# Editing an antibody Fv against a TonB C-terminal domain-containing protein

The target was a TonB C-terminal domain-containing protein from Kozakia baliensis: MAPRIAAPPAPPEKQEKPGCTAPTPTYPASARVMHEQGIAVLALTLAPGGRIQSSSIARSSGYDDLDDAALSIAGHLSCQNTGSEPAQLSLPVNFRLHR

Starting Fv, with VH and VL each numbered sequentially: VH: EVQLQQSGPELVKPGASVKMSCKASGYTFTSYLMHWVKQKPGQGLEWIGYIIPPIDLAKYNEKFKGKATLTSDKSSSTAYMELSSLTSEDSAVYYCARQPSFRYWGQGTLVTVSA VL: DIVMTQSPATLSVTPGDRVSLSCRASQSVKNMLHWYRQKSHESPRLLIKYASVLASGIPSRFSGSGSGSDFTLSINSVEPEDVGVYYCQNSYEEPLTFGSGTKLEIK

Co-folded model of the target and the binder:
Amino acid sequence: MAPRIAAPPAPPEKQEKPGCTAPTPTYPASARVMHEQGIAVLALTLAPGGRIQSSSIARSSGYDDLDDAALSIAGHLSCQNTGSEPAQLSLPVNFRLHR
Amino acid sequence: EVQLQQSGPELVKPGASVKMSCKASGYTFTSYLMHWVKQKPGQGLEWIGYIIPPIDLAKYNEKFKGKATLTSDKSSSTAYMELSSLTSEDSAVYYCARQPSFRYWGQGTLVTVSA
Amino acid sequence: DIVMTQSPATLSVTPGDRVSLSCRASQSVKNMLHWYRQKSHESPRLLIKYASVLASGIPSRFSGSGSGSDFTLSINSVEPEDVGVYYCQNSYEEPLTFGSGTKLEIK
Repeated sequence: MAPRIAAPPAPPEKQEKPGCTAPTPTYPASARVMHEQGIAVLALTLAPGGRIQSSSIARSSGYDDLDDAALSIAGHLSCQNTGSEPAQLSLPVNFRLHR
Repeated sequence: EVQLQQSGPELVKPGASVKMSCKASGYTFTSYLMHWVKQKPGQGLEWIGYIIPPIDLAKYNEKFKGKATLTSDKSSSTAYMELSSLTSEDSAVYYCARQPSFRYWGQGTLVTVSA
Repeated sequence: DIVMTQSPATLSVTPGDRVSLSCRASQSVKNMLHWYRQKSHESPRLLIKYASVLASGIPSRFSGSGSGSDFTLSINSVEPEDVGVYYCQNSYEEPLTFGSGTKLEIK
């Protein structure tokens, strides 16, 4: 039996690089009082489909409480990974105090 | 290694004041808030406030304003708490704890107010 | 003030049991919630920070979950050394507040 030739498959839905969008992290009260600002960079491993397998600090903001706050958002990230293998990515989390 | 070493137990009379200390080592004292927490015997934990060591400025739980006075001495890396007008309700263990998320605690200072 | 309500007040278990301790905030604290264990005559010890991040040096049998106003601390195989009182703590807004505690006992 010859394979059924279906209608041409649609092009891949979307050529997405692995990536995440993050909610704005809650600014720690201690960091606000101490006027701490900076960028913590998360290192993430994304399973196929985008579930986070692991997260860690790749580059510290210079402040323990900002780094902890950045790590705490890992479970709340919206991530995509349309590949068949785990993906590694860096996600900067920016903490700025505004007037 | 971070350590918070608190002063020893105090037995004091009602109406008196007591001043206790929390000496920090193993980190830059002026980079972190120092908090104080009360625990009456057999009871839970109650937040008193914190001191901002670089500027020696305190912020208090409203419940403890007028009771507790928080200060610090950055040259000795030491935080202090003074309790005034002591009553039996002030008999408790008092802890210092360093932000964030109170990873480090002192061993506690027992205050016993007894006539 | 944010009231932190813990249940049960006392939990009696056998070593090896899986247990869950509940903490409810009177309003959202987002993920700014920490868990401590206090053994008799000792200072509290941080177990879980920011609802779900295991603190340094804490055994992997401990885990935390939840966000907003409902949080759970889980111990997947209780050991005798886990006896103590467990407190949750709001760090979202001042005054910082602790729950009344859950006492964990061995039967």

All structures and binding outcomes here were predicted by computer, not measured.

1. VL K30G was predicted to be strongly deleterious, and the starting Fv remained the working design. The lysine, in CDR-L1, had only grazed target T26, yet the glycine mutant could not be placed on the target with confidence. So faint a contact does not explain the loss. Glycine makes a backbone more flexible, so the edit may have unsettled the loop.

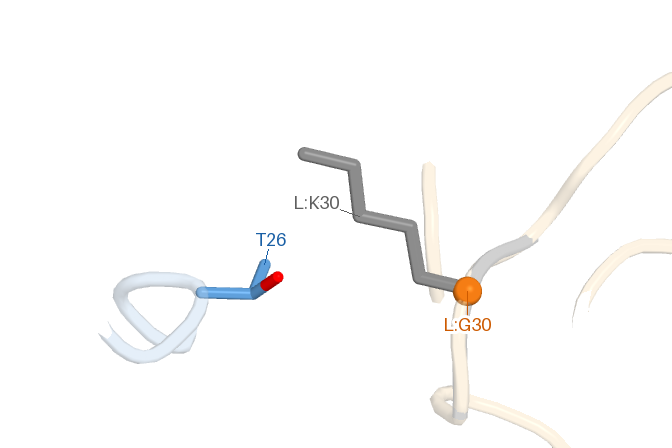
VL K30G near target T26, overlaid on the starting pose, with the old side chain in gray, the new residue in orange and the target in blue. Throughout, dashed lines are the polar contacts of just the one model drawn; the text goes by what most predictions agree on, which may be fewer bonds.

2. With VH Y32K, predicted affinity was higher, and this mutant became the working design. The CDR-H1 tyrosine had formed a hydrogen bond with target D64, and the lysine made a salt bridge there instead. A positive charge on a flexible side chain suits an exposed aspartate, which probably accounted for the gain. Elsewhere, VL Y50 picked up packing against target A69, while VL M32 lost contact with target P28.

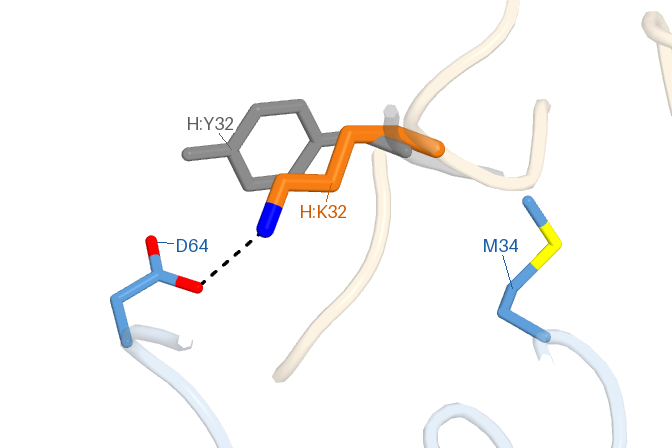
VH Y32K with target M34 and D64.

3. VH P54S was predicted to be neutral and was not kept. The CDR-H2 proline had rested against target M34, whereas the polar serine found no lasting partner. That nonpolar contact apparently contributed little, perhaps because VH L33 also covered the methionine.

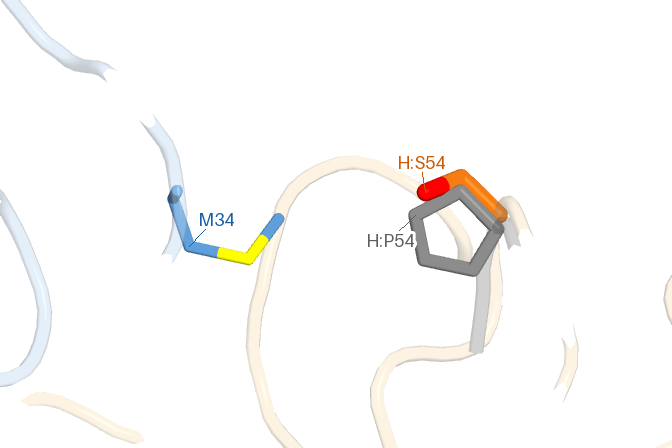
VH P54S beside target M34.

4. Predicted binding was essentially unchanged by VL N31D, so the asparagine stayed. This CDR-L1 residue had formed a hydrogen bond with target S72. Aspartate kept that bond, added one to target H76 and packed against both residues, while VL Y50 lost target A69. The new contacts may have been offset by that loss, or by the cost of stripping water from a charged group.

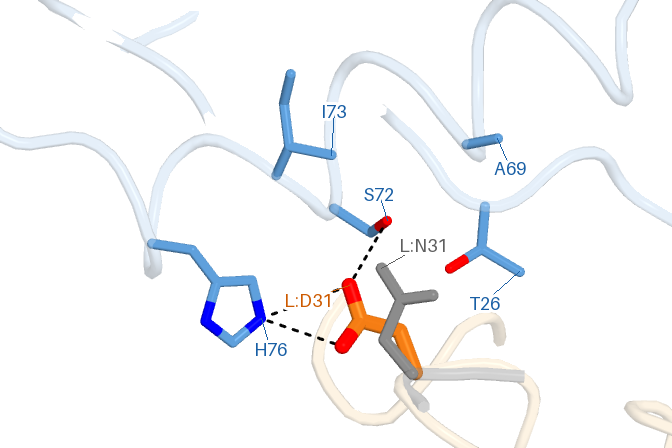
VL N31D among target T26, A69, S72, I73 and H76.

5. The double mutant VH Y50D with VL Y50L scored far below the working design and was discarded. In CDR-H2, VH Y50 had packed against target V33. In CDR-L2, VL Y50 had lain across target D68, A69 and S72 on a helix. With both rings gone, no reliable pose emerged. Aspartate is a poor partner for valine, and leucine lacks a ring's broad face, so either edit or both could have been responsible.

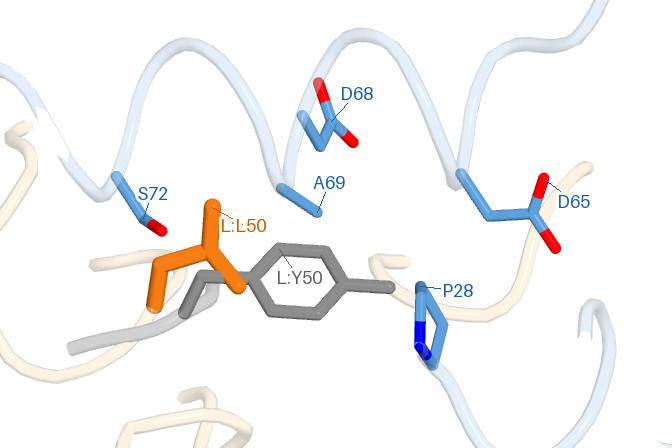
VL Y50L with target P28, D65, D68, A69 and S72.

6. VH S31T left predicted affinity about where it was and was not carried forward. Serine and threonine alike only brushed target M34 and E36 from CDR-H1, so the extra methyl group seemed to have little to engage. VH Q99 gained a hydrogen bond to target S30 and VL Y50 lost target A69, with no net effect.

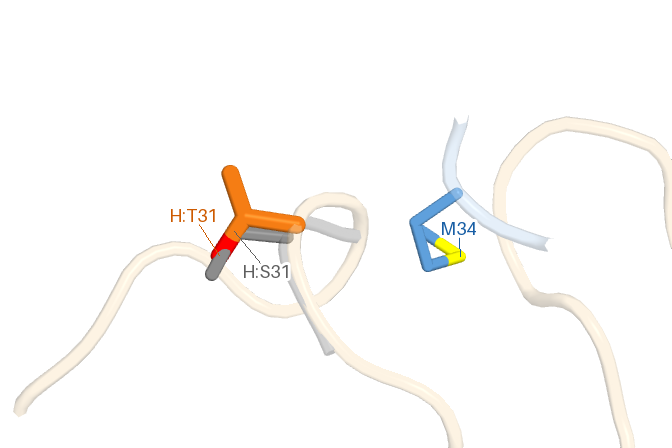
VH S31T next to target M34.

7. VL Y50R was predicted to weaken binding sharply, and the tyrosine was retained. In place of a ring packed on target D68, A69 and S72, the mutant offered a flexible, charged side chain, and its binding pose was uncertain. Arginine might have seemed a match for target D68, but VL K49 had already paired with that aspartate in the starting design. This single edit suggested that the position needed flat packing more than another charge.

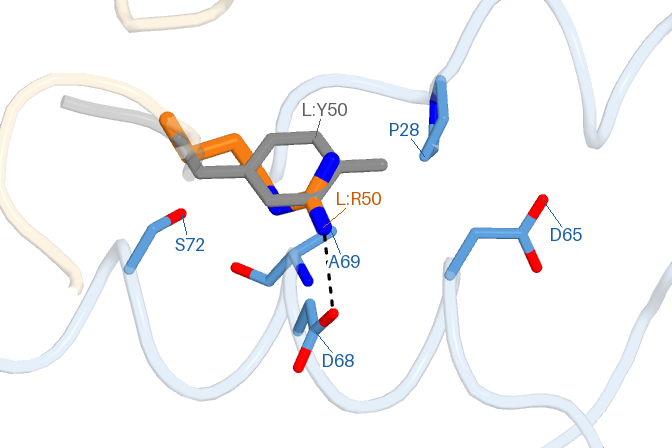
VL Y50R with target P28, D65, D68, A69 and S72.

8. For VL K30Y together with VL Y50R, predicted binding was greatly reduced, and neither edit was kept. The lysine had lightly touched target T26, the original tyrosine had packed on target D68, A69 and S72, and the mutant again had no dependable pose. Since VL Y50R had done as much alone, the result showed only that VL K30Y did not rescue it.

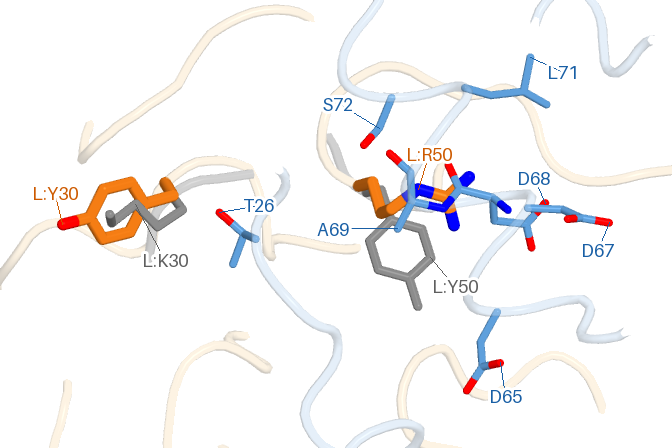
VL Y50R and VL K30Y overlaid on the working design's pose, near target T26, D65, D68, A69 and S72.

9. Combining VH P100L with VL Y50F was predicted to be deleterious, and the working design stood. In CDR-H3, leucine kept the proline's packing on target D65 and also reached target P28. Phenylalanine preserved the tyrosine's contacts with target D68, A69 and S72. VH Q99 also gained a hydrogen bond to target D65, and VL M32 regained target P28. These added contacts did not explain the decline, and this mutant could not separate the two edits.

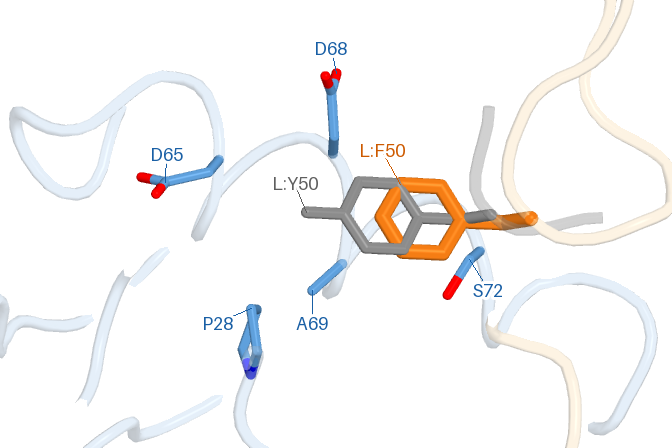
VL Y50F with target P28, D65, D68, A69 and S72.

10. VL S52N was predicted to strengthen binding greatly and joined VH Y32K in the working design. The CDR-L2 serine had hardly reached target S72. Asparagine packed against it and formed hydrogen bonds to both its side chain and its backbone. The longer amide, able to donate and accept hydrogen bonds, probably bridged a gap that serine could not. VL Y50 exchanged its packing on target S72 for a backbone hydrogen bond, and VL M32 recovered target P28.

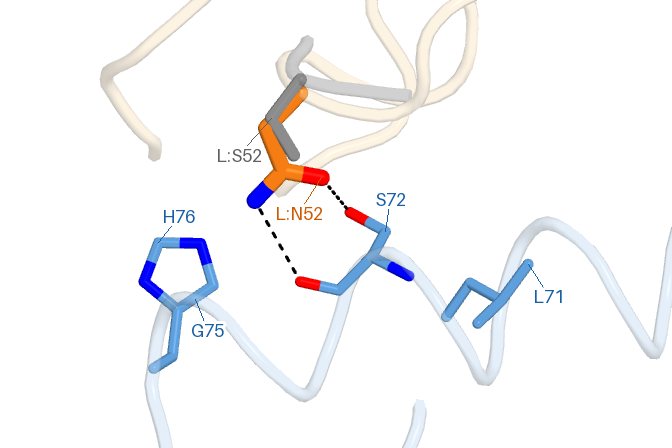
VL S52N with target L71, S72, G75 and H76.

11. VL L96F was predicted to be beneficial and was carried forward. The CDR-L3 leucine had made no consistent contact with the target, but phenylalanine packed against target A29. Alanine's small side chain leaves room on a helix surface, and the larger ring likely filled that space.

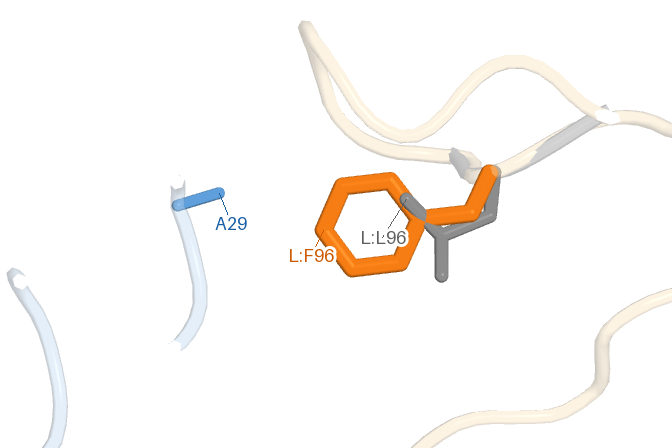
VL L96F beside target A29.

12. VL Y50F, now on its own, was predicted to be neutral, so tyrosine remained. Both rings packed against target P28, D68 and A69, and both residues made the backbone hydrogen bond to target S72. The hydroxyl therefore seemed dispensable, with the aromatic ring doing the work. This also pointed to VH P100L as the likelier cause of the decline in mutant 9, although the working design had changed since then.

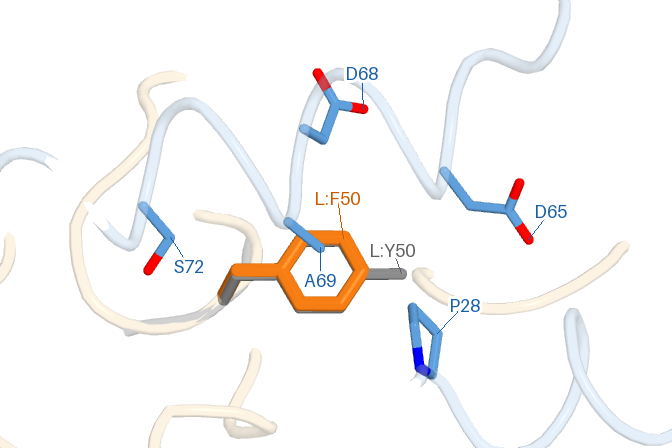
VL Y50F with target P28, D65, D68, A69 and S72.

13. The pair VH P100G and VL N31L scored above the working design, and both edits were adopted. Leucine gave up the asparagine's hydrogen bond to target S72 and packed against target S72, I73 and H76. Glycine lost the proline's packing on target D65, only skimming it and target S30. Its neighbor VH Q99 gained hydrogen bonds to target E36 and D65, while VL M32 lost target P28. Leucine may have suited the nonpolar target I73, and glycine may have let CDR-H3 settle differently, but neither edit was tested alone.

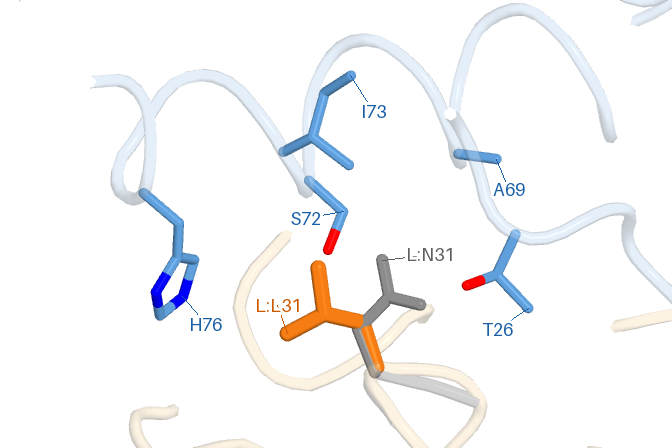
VL N31L among target T26, A69, S72, I73 and H76.

14. VL Y92F made no appreciable difference to predicted binding and was set aside. Either ring packed from CDR-L3 against target T26, suggesting that the hydroxyl added little. A salt bridge appeared between VH R98 and target D64 without changing the outcome.

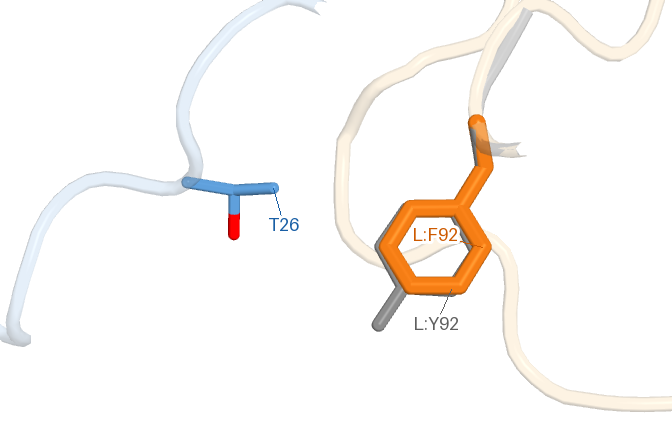
VL Y92F beside target T26.

15. Predicted affinity was much lower for VH L33F with VH G100D, and both edits were dropped. In CDR-H1, phenylalanine still packed on target S30, V33 and M34, as leucine had. However, VH Y50 and VH I52 lost target V33, and VH P54 lost target M34. Aspartate lost even the glycine's faint contacts with target S30 and D65. The bulkier ring may have held CDR-H2 away from the helix, and the new negative charge may have been repelled by target D65, but their effects could not be separated.

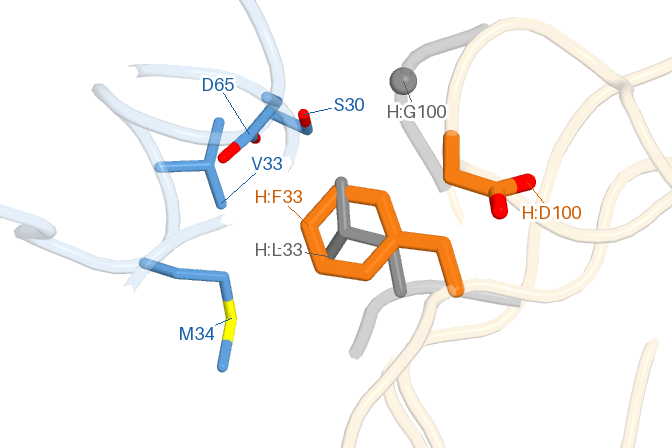
VH L33F and VH G100D with target S30, V33, M34 and D65.

The best design overall was mutant 13, which carried VH Y32K and P100G along with VL N31L, S52N and L96F. Its modelled interface was confident, and its predicted binding was far stronger than that of the starting Fv.

Final sequence: VH: EVQLQQSGPELVKPGASVKMSCKASGYTFTSKLMHWVKQKPGQGLEWIGYIIPPIDLAKYNEKFKGKATLTSDKSSSTAYMELSSLTSEDSAVYYCARQGSFRYWGQGTLVTVSA VL: DIVMTQSPATLSVTPGDRVSLSCRASQSVKLMLHWYRQKSHESPRLLIKYANVLASGIPSRFSGSGSGSDFTLSINSVEPEDVGVYYCQNSYEEPFTFGSGTKLEIK

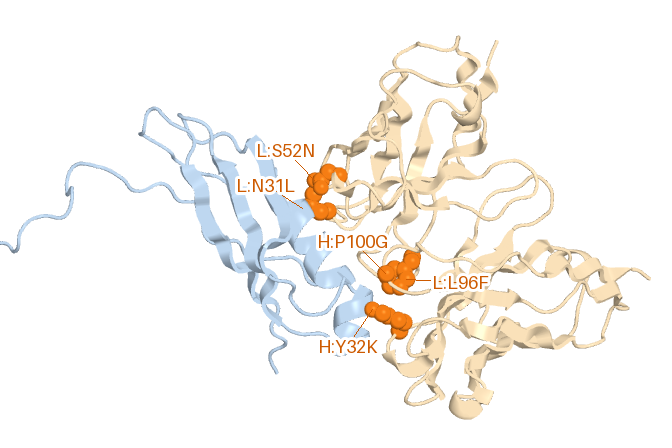
The final complex, with the target in pale blue, the Fv in pale orange and the side chains that differ from the start as orange spheres.

The predictions favored a binder that covered two helical stretches of this target. Along target D68 to I73, they favored an aromatic ring at VL 50, either tyrosine or phenylalanine, and an asparagine at VL 52 to bond with target S72. VL K49 supplied a salt bridge to target D68, and VL V53 packed on target L71 and S72. Leucine at VL 31, against target I73 and H76, was favored in combination with glycine at VH 100.

Along target A29 to M34, the favored surface was mostly nonpolar: phenylalanine at VL 96 over target A29, with VH L33, Y50 and I52 around target V33. VH Q99 added hydrogen bonds to target E36 and D65, and either ring served at VL 92 against target T26. Lysine was preferred to tyrosine at VH 32, although its salt bridge to target D64 was not among the final design's contacts.

The clearest edits to avoid were arginine at VL 50 and glycine at VL 30. Leucine or aspartate at VH 100, phenylalanine at VH 33, aspartate at VH 50 and leucine at VL 50 were also suspect, though each was tested only alongside another edit. Extra contacts alone did not guarantee higher predicted affinity.